# Editing a minibinder against an arginine repressor

The target is the arginine repressor from Eubacteriales.

Target sequence: MSKQRRQQALLELISEYEIDTQEELTRRLQALGFETTQATVSRDIRELKLEKVSYGSGKHRYAASLEPDTGTHASYQHVMASCILSIEAAQNIIVVKTVSGMAMAVGAAIDNLSVEGIMGCIAGDDTLFLAIKDGQQAEHIIGEIKKCC

Starting binder sequence: SHHERERSRFYRRVFREAAEIGREAERTGDEEAAIRKFQRLLVRNRGNPFFSEEFRKILLPFIQVLLQRFRRRRAQQ

Predicted structure:
Amino acid sequence: MSKQRRQQALLELISEYEIDTQEELTRRLQALGFETTQATVSRDIRELKLEKVSYGSGKHRYAASLEPDTGTHASYQHVMASCILSIEAAQNIIVVKTVSGMAMAVGAAIDNLSVEGIMGCIAGDDTLFLAIKDGQQAEHIIGEIKKCC
Amino acid sequence: SHHERERSRFYRRVFREAAEIGREAERTGDEEAAIRKFQRLLVRNRGNPFFSEEFRKILLPFIQVLLQRFRRRRAQQ
Repeated sequence: MSKQRRQQALLELISEYEIDTQEELTRRLQALGFETTQATVSRDIRELKLEKVSYGSGKHRYAASLEPDTGTHASYQHVMASCILSIEAAQNIIVVKTVSGMAMAVGAAIDNLSVEGIMGCIAGDDTLFLAIKDGQQAEHIIGEIKKCC
Repeated sequence: SHHERERSRFYRRVFREAAEIGREAERTGDEEAAIRKFQRLLVRNRGNPFFSEEFRKILLPFIQVLLQRFRRRRAQQ
């Protein structure tokens, strides 16, 4: 009778099947032996942050939300502010140190912000190298990145 | 500390898996498959003690960056 067991089963169902109504989701949980109602399933959907998403022409299914609560642009700023430890220039390379394991996430966020003058980047585990076209622009580019933090 | 190393190991594992999903999407061109794999990634890790609201605040934007990068490359082709 565990809420946790019911919610885990719900998550497994939506991972395996394309379910687009709360009625069907409730029915499948009942078939698995859970004593539940649509009202309970509706609360589970909200608590688990599930939503109905499109997957092709007019088709929908319940799935875990991939949308951050704060919107996409603010979310890039959050990643950079939370994960960047230092930014320094070495001529035409800007070296960004990050929290361990986060260099890839920071690199993707910088790339998506389209800061002018960055030719590309390489991310390791905790270090990101940004190749810049004009070394004299390094401090300006660092400033642009810091504005987004 | 041991706790901080475990958290970092969990974060790295999940972010690497997310990045692999993104790279596969770029090779196959199949955005819907990538979205499903990202959603399964969230579901599979929900029970881990390091899968917290702070982690979600970092992971979800990363997933969105990967999806936007895929979409931009398709628009340029």

All structures here, and all verdicts on whether an edit strengthens, weakens or maintains binding, come from computation rather than measurement.

## Trial 1: V43->A

What does shortening V43, on the binder's second helix, do? The variant scores below its parent, the starting design. Alanine still touches L11 on a target helix, as valine does, but probably covers less of that hydrophobic side chain. Valine stays.

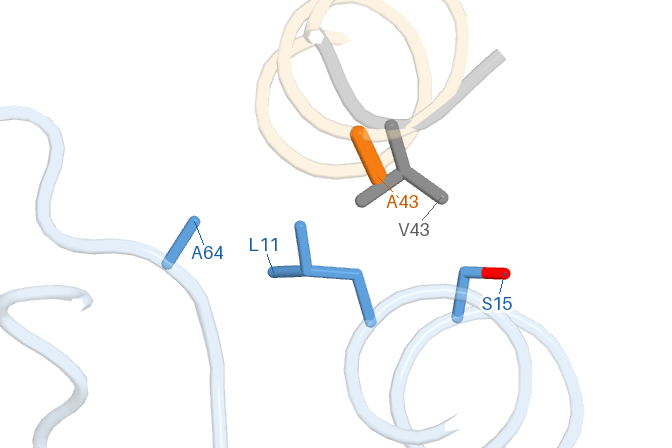
V43->A near target L11, S15 and A64, with the old side chain gray, the new one orange and target residues blue. These views use one predicted model apiece and draw its polar contacts as dashes; the text counts only contacts that most of the models share.

## Trial 2: I35->K

How does lysine fare in place of I35 on the same helix? It is predicted to bind better, and this design becomes the parent. Isoleucine only grazes target R61 and L66, whereas lysine rests against L66. Its long hydrocarbon stem may suit that loop leucine while leaving the charged tip in water.

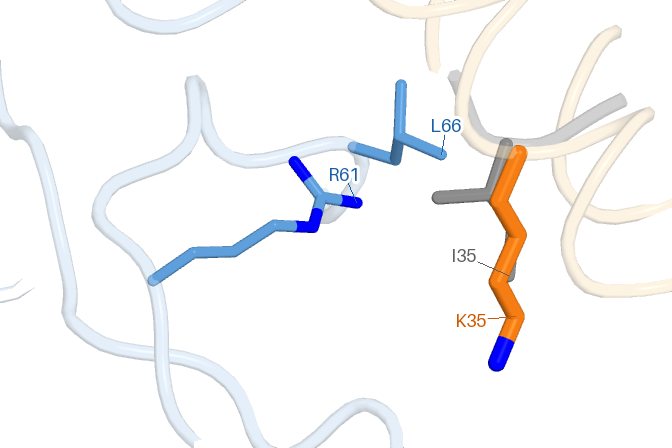
I35->K beside target R61 and L66.

## Trial 3: R40->I

Can isoleucine replace R40, also on the second helix? The edit brings a predicted loss and is dropped. Arginine brushes target S15, while isoleucine makes no lasting contact. The salt bridge from binder R36 to target E18 also disappears, so the cost may be partly indirect.

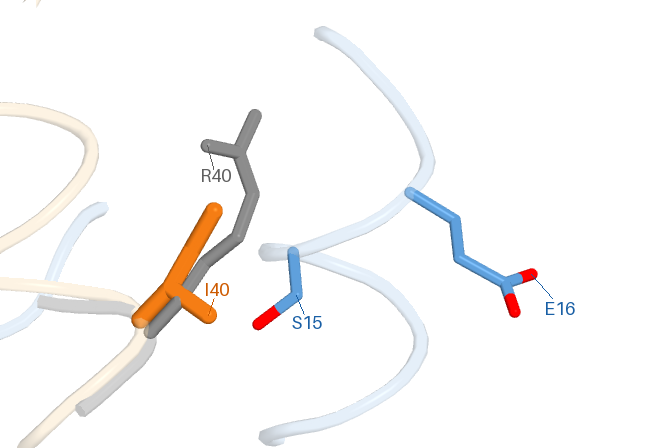
R40->I near target S15 and E16.

## Trial 4: F38->P

What happens with proline at position 38, within the second helix? The variant ranks far lower, and F38 stays. Phenylalanine lies against target L66, but the proline variant cannot be placed reliably on the target. Proline both removes the ring and tends to break helices, and either could be responsible.

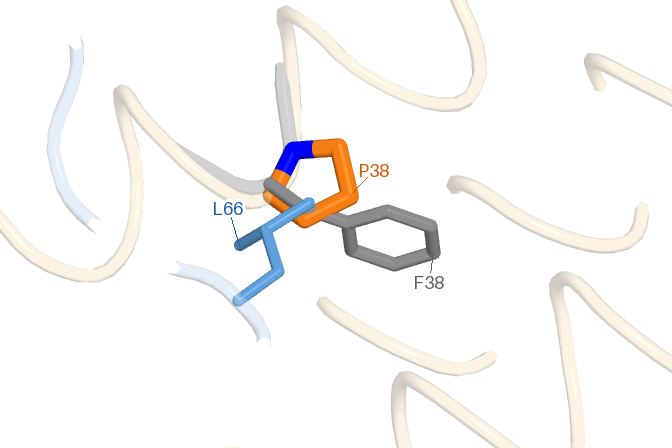
F38->P near target L66, with the variant laid onto the parent's pose.

## Trial 5: Q39->L

How does leucine do in place of the neighboring Q39? Predicted affinity is far lower, so glutamine remains. It hydrogen-bonds to R61 on a target strand and nestles against target A63 and L66. Leucine's side chain cannot form that bond, a plausible cause, though the variant's binding arrangement is too uncertain to tell.

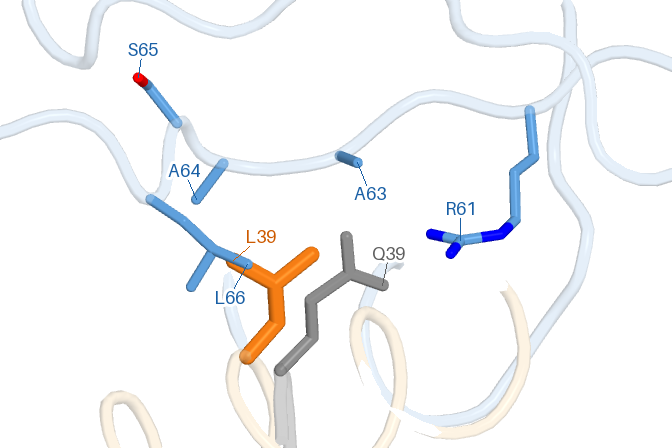
Q39->L among target R61, A63, A64, S65 and L66.

## Trial 6: R69->I

What does isoleucine do at position 69, on the binder's third helix? It scores below the parent and is set aside. Arginine only skims target D111, and isoleucine has no stable partner. A positive charge probably suits this acidic neighbor, although contacts also shift elsewhere, with binder F62 leaving target A108.

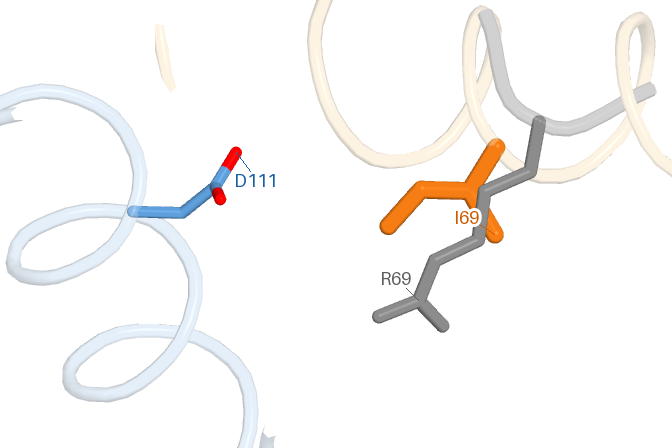
R69->I near target D111.

## Trial 7: L67->V

Does trimming L67 on the third helix matter? The variant is predicted to bind worse, so leucine stays. Valine loses leucine's faint contact with target L66. That alone explains little, but valine's weaker preference for helices may contribute.

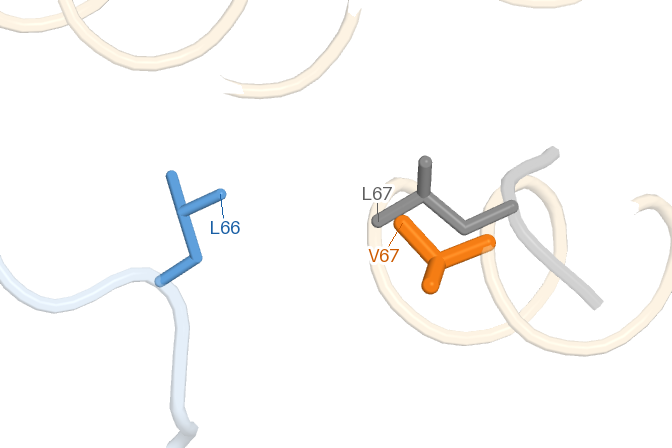
L67->V near target L66.

## Trial 8: K57->S

What follows when the third helix's K57 becomes serine? The design ranks about level with the parent, which is retained. Lysine lies along H78 on a target helix, while serine hardly reaches it. This particular contact seems to contribute little.

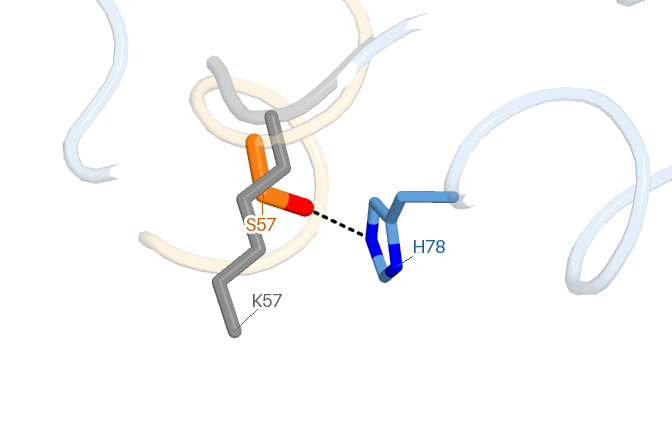
K57->S beside target H78.

## Trial 9: R7->I

How does isoleucine fare at position 7, on the binder's first helix? It ranks lower, and R7 stays. Neither side chain holds a contact with the target, so there is no direct explanation. Binder I58 does lose touch with target M102, hinting at a shift elsewhere.

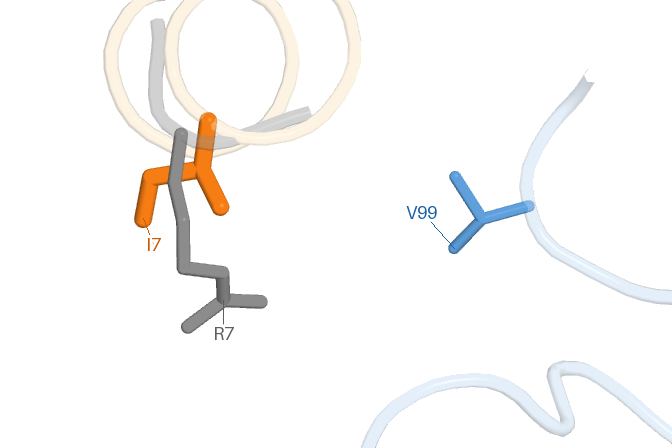
R7->I near target V99.

## Trial 10: P61->A

What does replacing the third helix's P61 with alanine do? It brings a large predicted gain and gives the new parent. Proline touches target P68, S75, Y76 and V79, while alanine keeps only S75 and Y76.

Meanwhile the binder's first helix gains contacts: Y11 with target G101, R12 with D125, and F15 with M104. Alanine restores the backbone hydrogen-bond donor that proline lacks, so a more regular third helix may let the whole binder seat better.

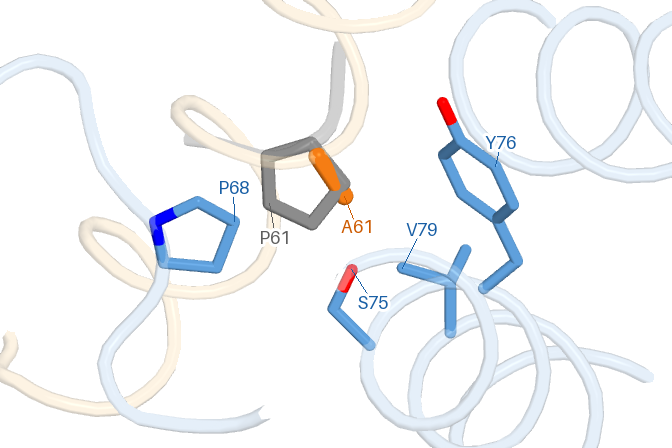
P61->A among target P68, S75, Y76 and V79.

## Trial 11: F62->E

Can glutamate take over from the adjacent F62? The variant scores far below the new parent and is discarded. Phenylalanine covers M104, A105 and A108 on a target helix, whereas glutamate finds no firm contact. A charge is probably ill suited to this nonpolar patch. Binder S8, Y11 and R12 lose contacts as well.

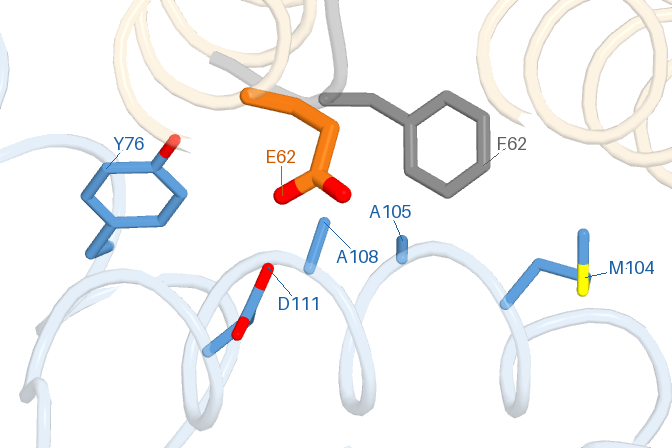
F62->E near target Y76, M104, A105, A108 and D111.

## Trial 12: V65->Y

What happens when V65, a turn further along, grows into tyrosine? Predicted affinity is far lower, and valine is kept. Valine fits among target Y76, A108 and N112, but tyrosine retains only A108. Binder F15 and R16 also part from target M104, suggesting that the ring is too bulky and displaces the binder.

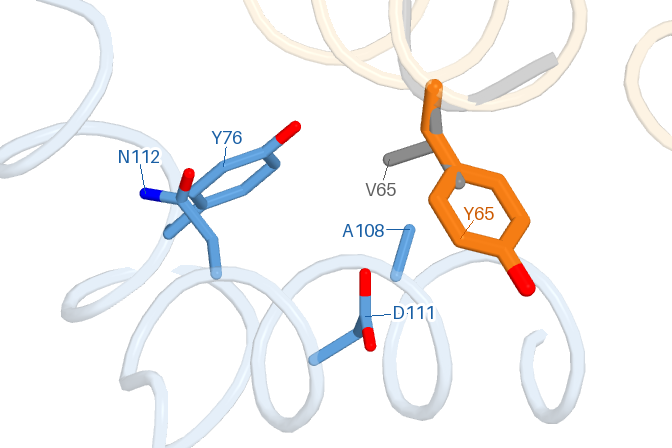
V65->Y among target Y76, A108, D111 and N112.

## Trial 13: Y11->L

How does leucine compare with Y11 on the binder's first helix? It is predicted to bind far worse and is not adopted. Tyrosine spans G101 and M102 of the target, while leucine reaches only M102. Binder F15 and R16 lose target M104 too. Hydrophobic character alone appears insufficient here.

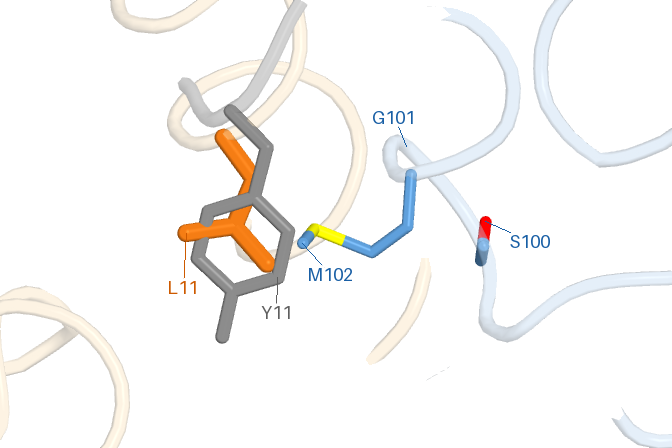
Y11->L beside target S100, G101 and M102.

## Trial 14: R46->L

What does leucine do in place of R46 on the second helix? The result is a large predicted loss, so arginine remains. It leans on target L11 and L48 and hydrogen-bonds to the L48 backbone. Leucine keeps only L11, and the bond from binder Q39 to target R61 also goes. The site seems to need both reach and a polar tip.

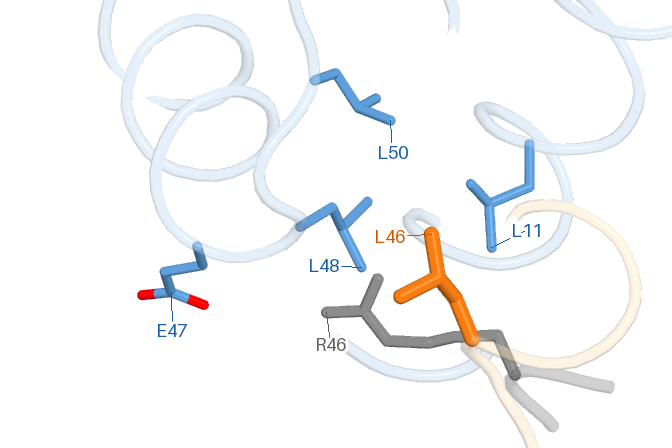
R46->L near target L11, E47, L48 and L50.

## Trial 15: Y11->H

How does histidine fare at the binder's position 11? It ranks far lower than the parent, and Y11 stays. Like leucine, histidine touches target M102 but misses G101, and binder R16 again loses target M104. Since a nonpolar chain and a small polar ring both fall short, tyrosine's longer, broader shape is probably what counts.

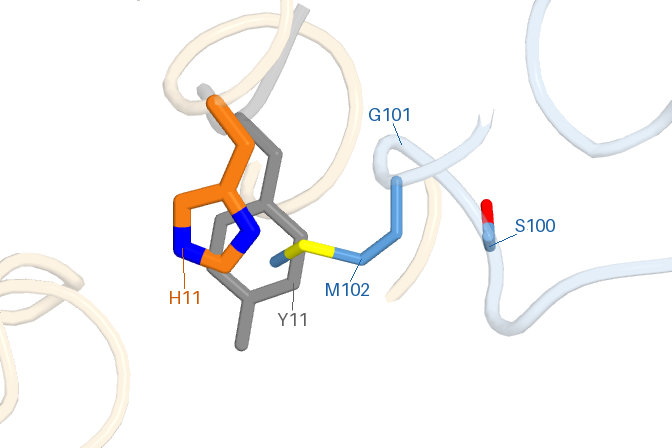
Y11->H beside target S100, G101 and M102.

## Trial 16: E54->S

Can serine stand in for E54 on the third helix? The variant scores far below the parent and is dropped. Glutamate rests on target H78 and hydrogen-bonds to both H78 and S82. Serine keeps only the bond to H78, apparently being too short to bridge these successive turns of the target helix.

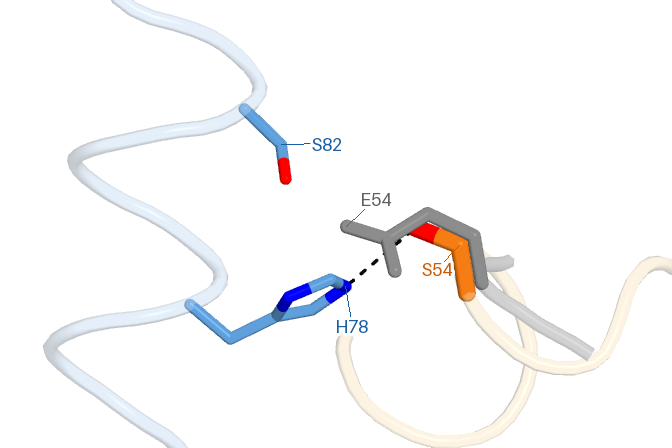
E54->S beside target H78 and S82.

## Trial 17: Q64->R

What does arginine do at position 64 of the third helix? It is predicted to bind far worse, so glutamine stays. Both residues hydrogen-bond to the target's L66 backbone and touch P68, and arginine even adds a salt bridge to target E67. These contacts do not explain the loss, and they show that an added salt bridge need not improve a prediction.

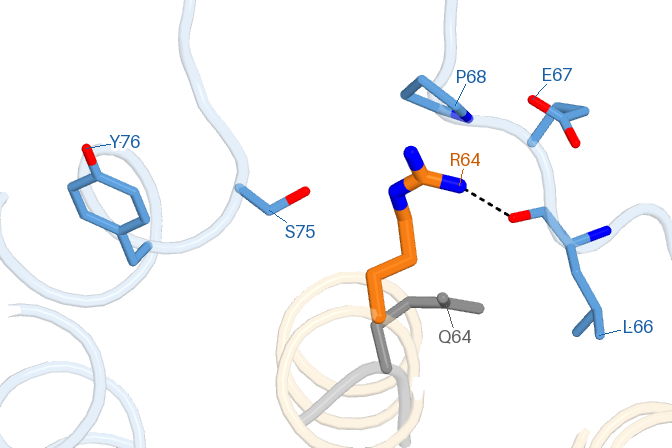
Q64->R near target L66, E67, P68, S75 and Y76.

## The resulting design

The best design is the one from trial 10, carrying I35->K and P61->A. It ranks far higher than the start, and its interface is predicted with confidence.

Final binder sequence: SHHERERSRFYRRVFREAAEIGREAERTGDEEAAKRKFQRLLVRNRGNPFFSEEFRKILLAFIQVLLQRFRRRRAQQ

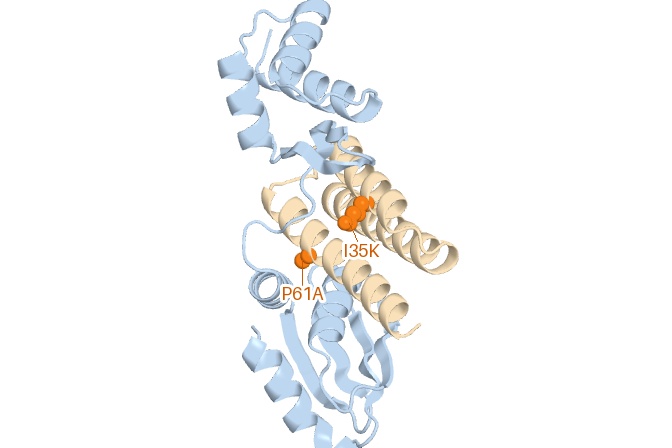
The whole final complex, with the target pale blue, the binder pale orange and the side chains that differ from the start as orange spheres.

## What this target wants from a binder

Around the target's G101 to A108 stretch, the predictions favor aromatic side chains: tyrosine at binder position 11 and phenylalanine at 62. Binder F15 shares this surface in the model, though it is untested. Beside target Y76, they favor compact residues, with alanine over proline at binder position 61 and valine over tyrosine at 65.

Around target L66, they favor binder K35, F38 and L67, and against target L11, valine over alanine at 43. They also favor polar side chains long enough to reach specific partners: binder Q39 to target R61, R46 to the L48 backbone, E54 to H78 and S82, and Q64 to the L66 backbone.

The predictions argue against proline at the tested helical positions, a charge at 62, bulk at 65 and arginine at 64. They also disfavor swapping the peripheral arginines at 7, 40 and 69 for isoleucine, even though these make little or no target contact when tested. Position 57 appears more forgiving, accepting serine about as well as lysine.